Designing an antibody against Mycoplasma genitalium MG141.1

The target is MG141.1, an uncharacterized protein from Mycoplasma genitalium. Its binding site spans strands, loops and the C-terminal helix, mixing hydrophobic side chains with charged ones.

Target sequence: MQLITRLCLLTRKHFVKRELLRLVKLDNQLEIDLNQNLKGRGYYLSVFGLKLDKKHLKAVVEKHLKVSCNDAKLTAMITALQQLAQDEKK

Starting antibody Fv: VH: QVQLVQSGAEVKKPGASVKVSCKASGYTFTTKFMNWMRQAPGQGLEWMGWINPLTGYTTYADKFQGRVTFTLDTSISTAYMELSRLRSDDTAVYYCARILILRGRTLDYWGQGTLVTVSS VL: DVVMTQSPLSLPVTLGQPASISCRSSQSLLDDDGYSYLHWYLQKPGQSPQLLIYLASSRYSGVPDRFSGSGSGTDFTLKISRVEAEDVGVYYCMQTNQVSLTFGQGTKLEIK

Every structure and outcome here is computed, and none has been tested at the bench. Antibody residues are marked HC (heavy chain) or LC (light chain) and numbered sequentially along each chain. Each design is built from, and compared with, the best so far, called the incumbent.

1. What happens on changing HC threonine 106 to valine, at a CDR-H3 position with no lasting target contact? The design ranks about the same, and the incumbent stays. Valine makes no lasting contact either, so trading a hydroxyl for a methyl probably matters little here.

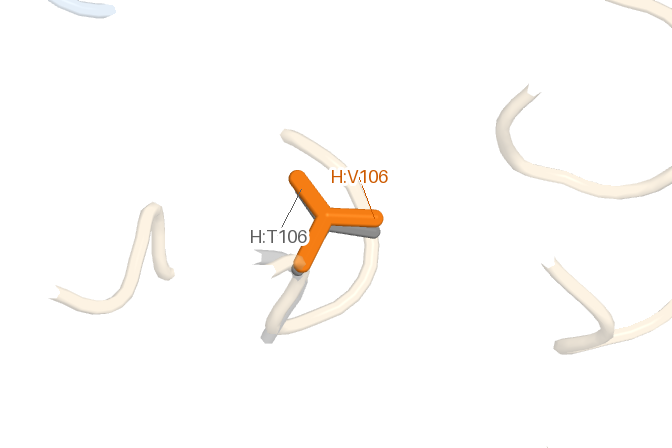
HC threonine 106 to valine, with no target residue close enough to draw; close-ups show old side chains in gray, new ones in orange and any target residues in blue. These views use one predicted model apiece and draw its polar contacts as dashes; the description keeps to bonds found in a majority of the models.

2. What about HC tyrosine 57 to aspartate together with HC isoleucine 101 to tyrosine? The original tyrosine lies against target Leu26, Glu31 and Leu38, while the isoleucine meets target Leu21, Leu34 and Leu84 and makes a backbone hydrogen bond to Glu88. The pair ranks far worse and is dropped. No reliable binding arrangement emerges. Aspartate may repel target Glu31, and the new tyrosine may crowd the leucines, but neither change can be blamed alone.

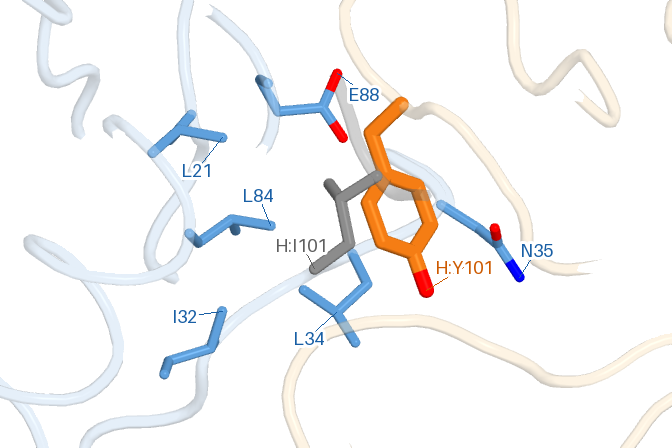
HC isoleucine 101 to tyrosine, with target Leu21, Leu34, Leu84 and Glu88.

3. How does CDR-L3 respond to LC asparagine 97 to leucine plus LC serine 100 to threonine? Neither original residue holds a steady contact with the target. The design ranks better and becomes the incumbent. LC Leu97 only grazes target Asn35, LC Thr100 makes no lasting contact, and HC Arg103 gains a hydrogen bond to the backbone of target Lys89. The benefit may be indirect, through loop shape, and cannot be assigned to either change.

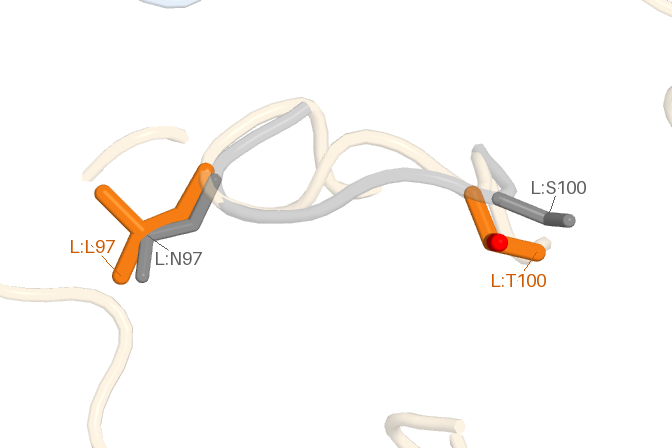
LC asparagine 97 to leucine and LC serine 100 to threonine, with no target residue in drawing range.

4. What follows from HC lysine 32 to tyrosine with HC leucine 100 to threonine? The lysine forms salt bridges with target Asp87 and Glu88, and the leucine rests against that same glutamate. The combination is predicted to be very damaging and is discarded. Tyrosine hydrogen-bonds to target Asp87 and both new residues touch Glu88, but neighbors lose contact with target Ala80 and Leu34. Lost charge pairing, looser packing or both could be responsible.

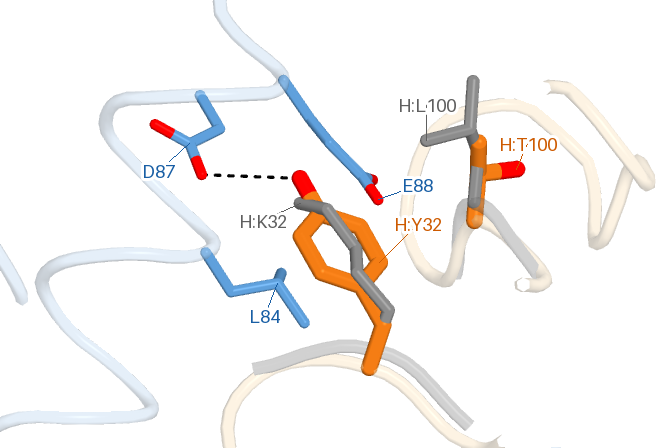
HC lysine 32 to tyrosine and HC leucine 100 to threonine, with target Leu84, Asp87 and Glu88.

5. How does HC threonine 106 to valine fare in the current incumbent, where the threonine still lacks a steady target partner? It is predicted to be tolerated, with no gain, and is not kept. Valine also stays off the target, and new hydrogen bonds elsewhere, to target Asn35 and Lys90, bring no evident benefit.

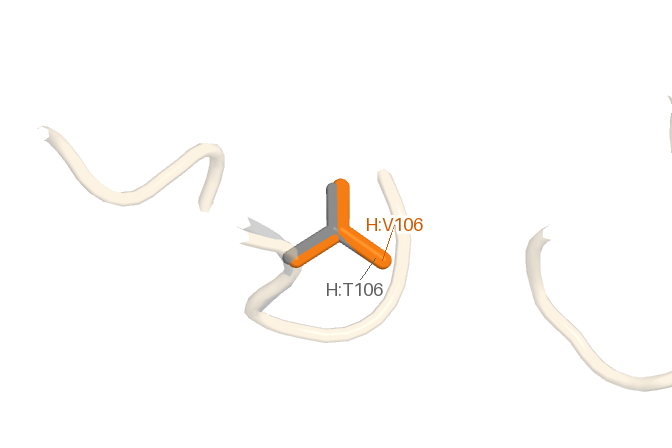
HC threonine 106 to valine, with no target residue near enough to show.

6. What does HC lysine 32 to tyrosine do alone, given the lysine's salt bridges to target Asp87 and Glu88? The design ranks about level with the incumbent, which stays. The ring lies against target Leu84, Asp87 and Glu88 and hydrogen-bonds to Asp87, plausibly offsetting the lost charge. This points to HC leucine 100 to threonine, alone or in combination, as the problem in design 4.

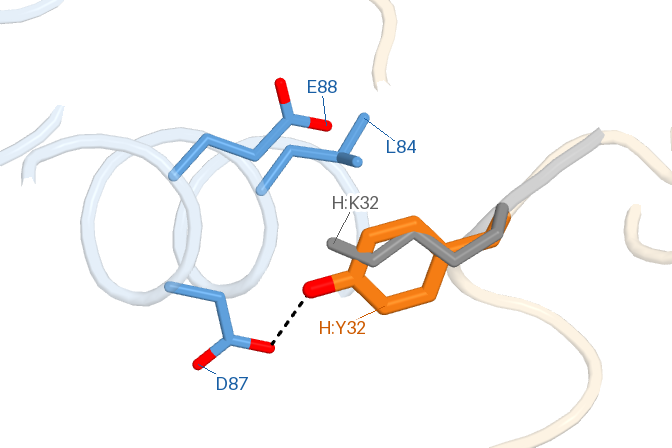
HC lysine 32 to tyrosine, beside target Leu84, Asp87 and Glu88.

7. What comes of HC threonine 31 to asparagine, where the threonine touches Ala80 and Gln83 on the target's helix? The change is predicted to be slightly advantageous and joins the incumbent. Asparagine hydrogen-bonds to target Gln83, and HC Leu102 picks up target Ala85. Amides can both donate and accept hydrogen bonds, so pairing two may explain the small gain.

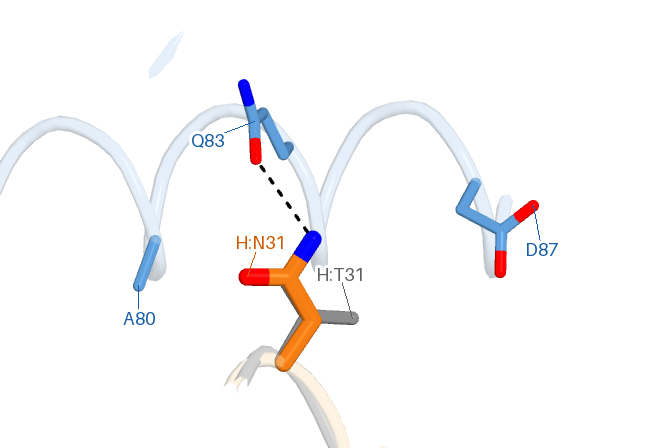
HC threonine 31 to asparagine, with target Ala80, Gln83 and Asp87.

8. With HC Asn31 in place, what is the effect of HC threonine 106 to valine, still without a steady target contact? The ranking is essentially unchanged, so threonine stays. Valine finds no partner either, and although contacts shift elsewhere, the position seems indifferent to these two similarly shaped residues.

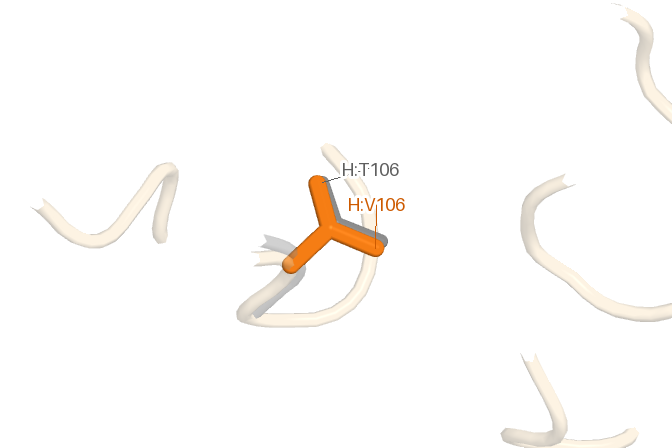
HC threonine 106 to valine, with no target residue close enough to appear.

9. How about HC leucine 102 to tryptophan? This CDR-H3 leucine nestles among target Leu21, Val47, Leu84, Ala85 and Glu88, with backbone hydrogen bonds to Arg18 and Glu88. The design ranks worse and is set aside. Tryptophan keeps those bonds and reaches target Glu19, Leu20 and Lys89, but gives up Leu84 and Ala85. The larger ring probably fits less snugly against the helix.

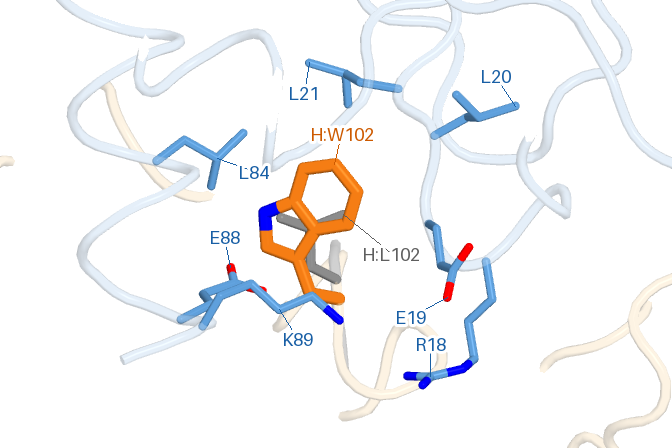
HC leucine 102 to tryptophan, with target Glu19, Leu20, Leu21, Leu84, Glu88 and Lys89.

10. What results from HC arginine 105 to phenylalanine alongside LC glycine 34 to methionine? The arginine leans on target Leu34 and Asn35, while the glycine just brushes target Met1 and Leu3. The pair is predicted to be severely damaging, and the incumbent stands. The antibody can no longer be placed with confidence, so contacts offer no explanation. Losing arginine's polar tip or adding bulk at the glycine could each contribute.

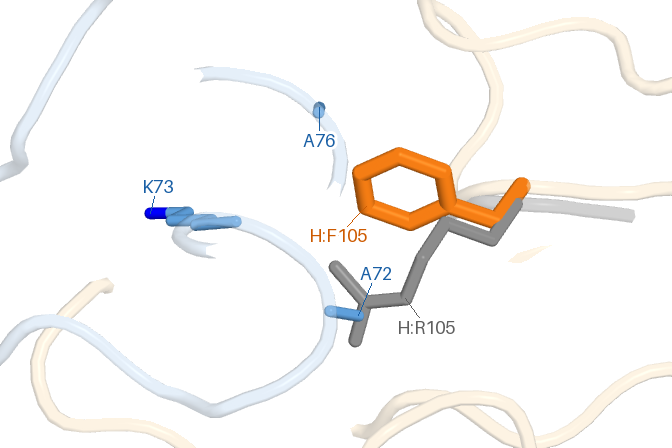
HC arginine 105 to phenylalanine, with the old antibody laid onto the new pose, near target Ala72, Lys73 and Ala76.

11. What does LC leucine 101 to proline do, at a CDR-L3 position with no persistent target contact? It ranks slightly better and is carried forward. Proline does not engage the target either, so contacts leave the gain unexplained, though its ring may steady the loop.

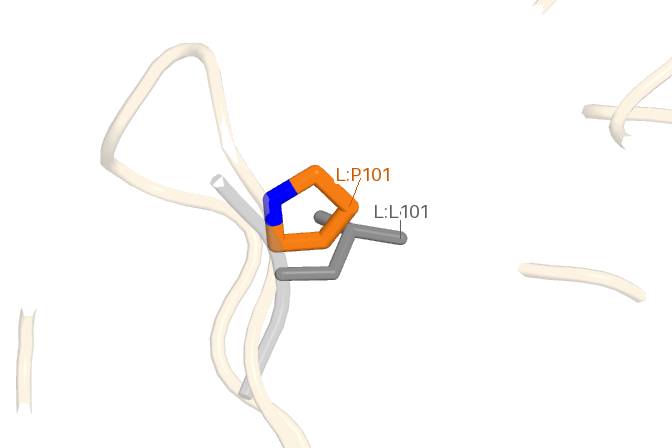
LC leucine 101 to proline, with no target residue within drawing distance.

12. How do HC asparagine 31 to tryptophan and LC threonine 96 to aspartate fare together? The asparagine touches target Ala80 and hydrogen-bonds to Gln83, and the threonine skims target Asn35. The design ranks far worse and is not kept. Tryptophan covers target Thr79, Ala80 and Gln83 without that bond, while aspartate has no steady target contact. HC Lys32 and HC Leu100 lose their salt bridge and packing, respectively, with target Glu88, and HC Ile101 loses target Leu21. Either change might have shifted the interface.

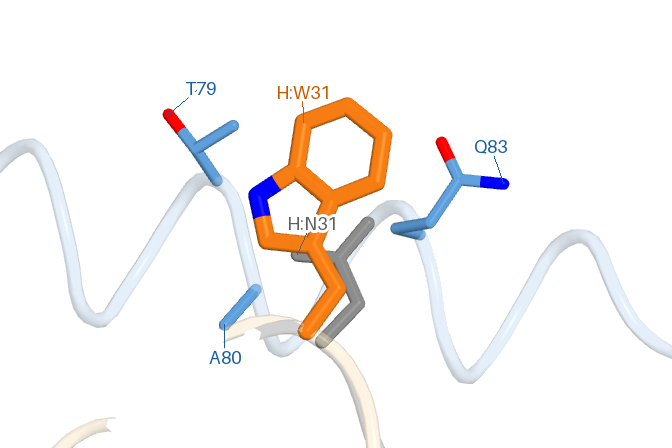
HC asparagine 31 to tryptophan, with target Thr79, Ala80 and Gln83.

13. What about LC aspartate 31 to glutamine, where the aspartate forms a salt bridge with target Lys17? The change is predicted to be tolerated, ranking about the same, and is not adopted. Glutamine only grazes target Met1 and Lys17. The bridge seems dispensable, perhaps because neighboring LC Asp32 now rests against that lysine.

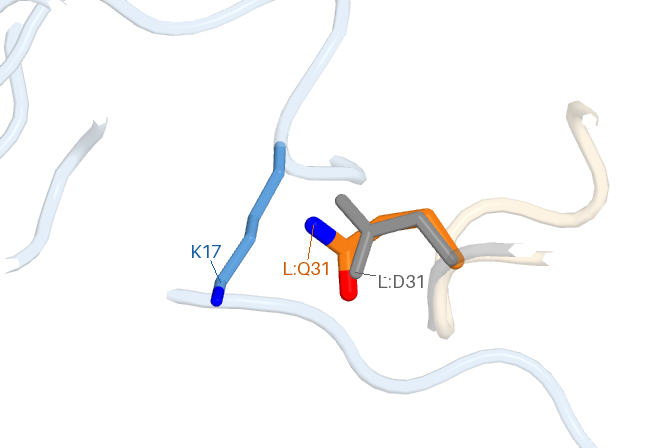
LC aspartate 31 to glutamine, beside target Lys17.

14. What happens with HC isoleucine 99 to tryptophan, where the isoleucine sits against target Leu34? The design ranks far worse, leaving the incumbent in place. No trustworthy complex is predicted, possibly because tryptophan is too bulky for the space beside that leucine.

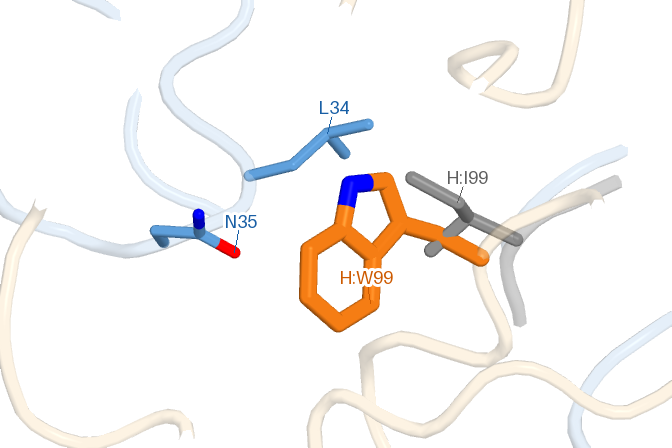
HC isoleucine 99 to tryptophan, with target Leu34 and Asn35.

The best overall is design 11, which ranks far better than the start and has a confidently predicted interface. It carries HC threonine 31 to asparagine, LC asparagine 97 to leucine, LC serine 100 to threonine and LC leucine 101 to proline.

Final sequence: VH: QVQLVQSGAEVKKPGASVKVSCKASGYTFTNKFMNWMRQAPGQGLEWMGWINPLTGYTTYADKFQGRVTFTLDTSISTAYMELSRLRSDDTAVYYCARILILRGRTLDYWGQGTLVTVSS VL: DVVMTQSPLSLPVTLGQPASISCRSSQSLLDDDGYSYLHWYLQKPGQSPQLLIYLASSRYSGVPDRFSGSGSGTDFTLKISRVEAEDVGVYYCMQTLQVTPTFGQGTKLEIK

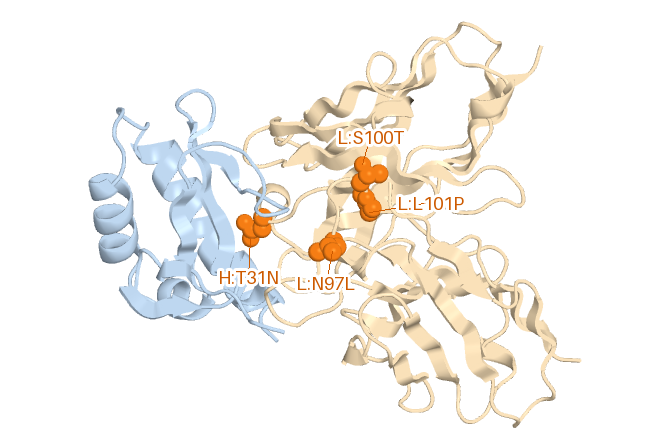
The final complex, with the target pale blue, the antibody pale orange and side chains that differ from the start as orange spheres.

For this target, the predictions favor medium-sized aliphatic side chains in CDR-H3: HC Ile99, Ile101 and Leu102 against the target patch of Leu21, Leu34, Val47 and Leu84, with HC Leu100 beside target Glu88. Around them, the best design keeps aromatic HC Phe33, Trp50 and Tyr57, has HC Arg103 and Arg105 bonding to the target backbone, and pairs LC Asp32 with target Arg6, though none of these is tested alone. The predictions also favor a small amide at HC 31, facing target Gln83, and the CDR-L3 combination of LC Leu97, Thr100 and Pro101, despite its scant target contact.

They disfavor tryptophan at HC 99 or 102. Paired changes also suggest caution with threonine at HC 100, aromatics at HC 31, 101 or 105, aspartate at HC 57 or LC 96, and methionine at LC 34.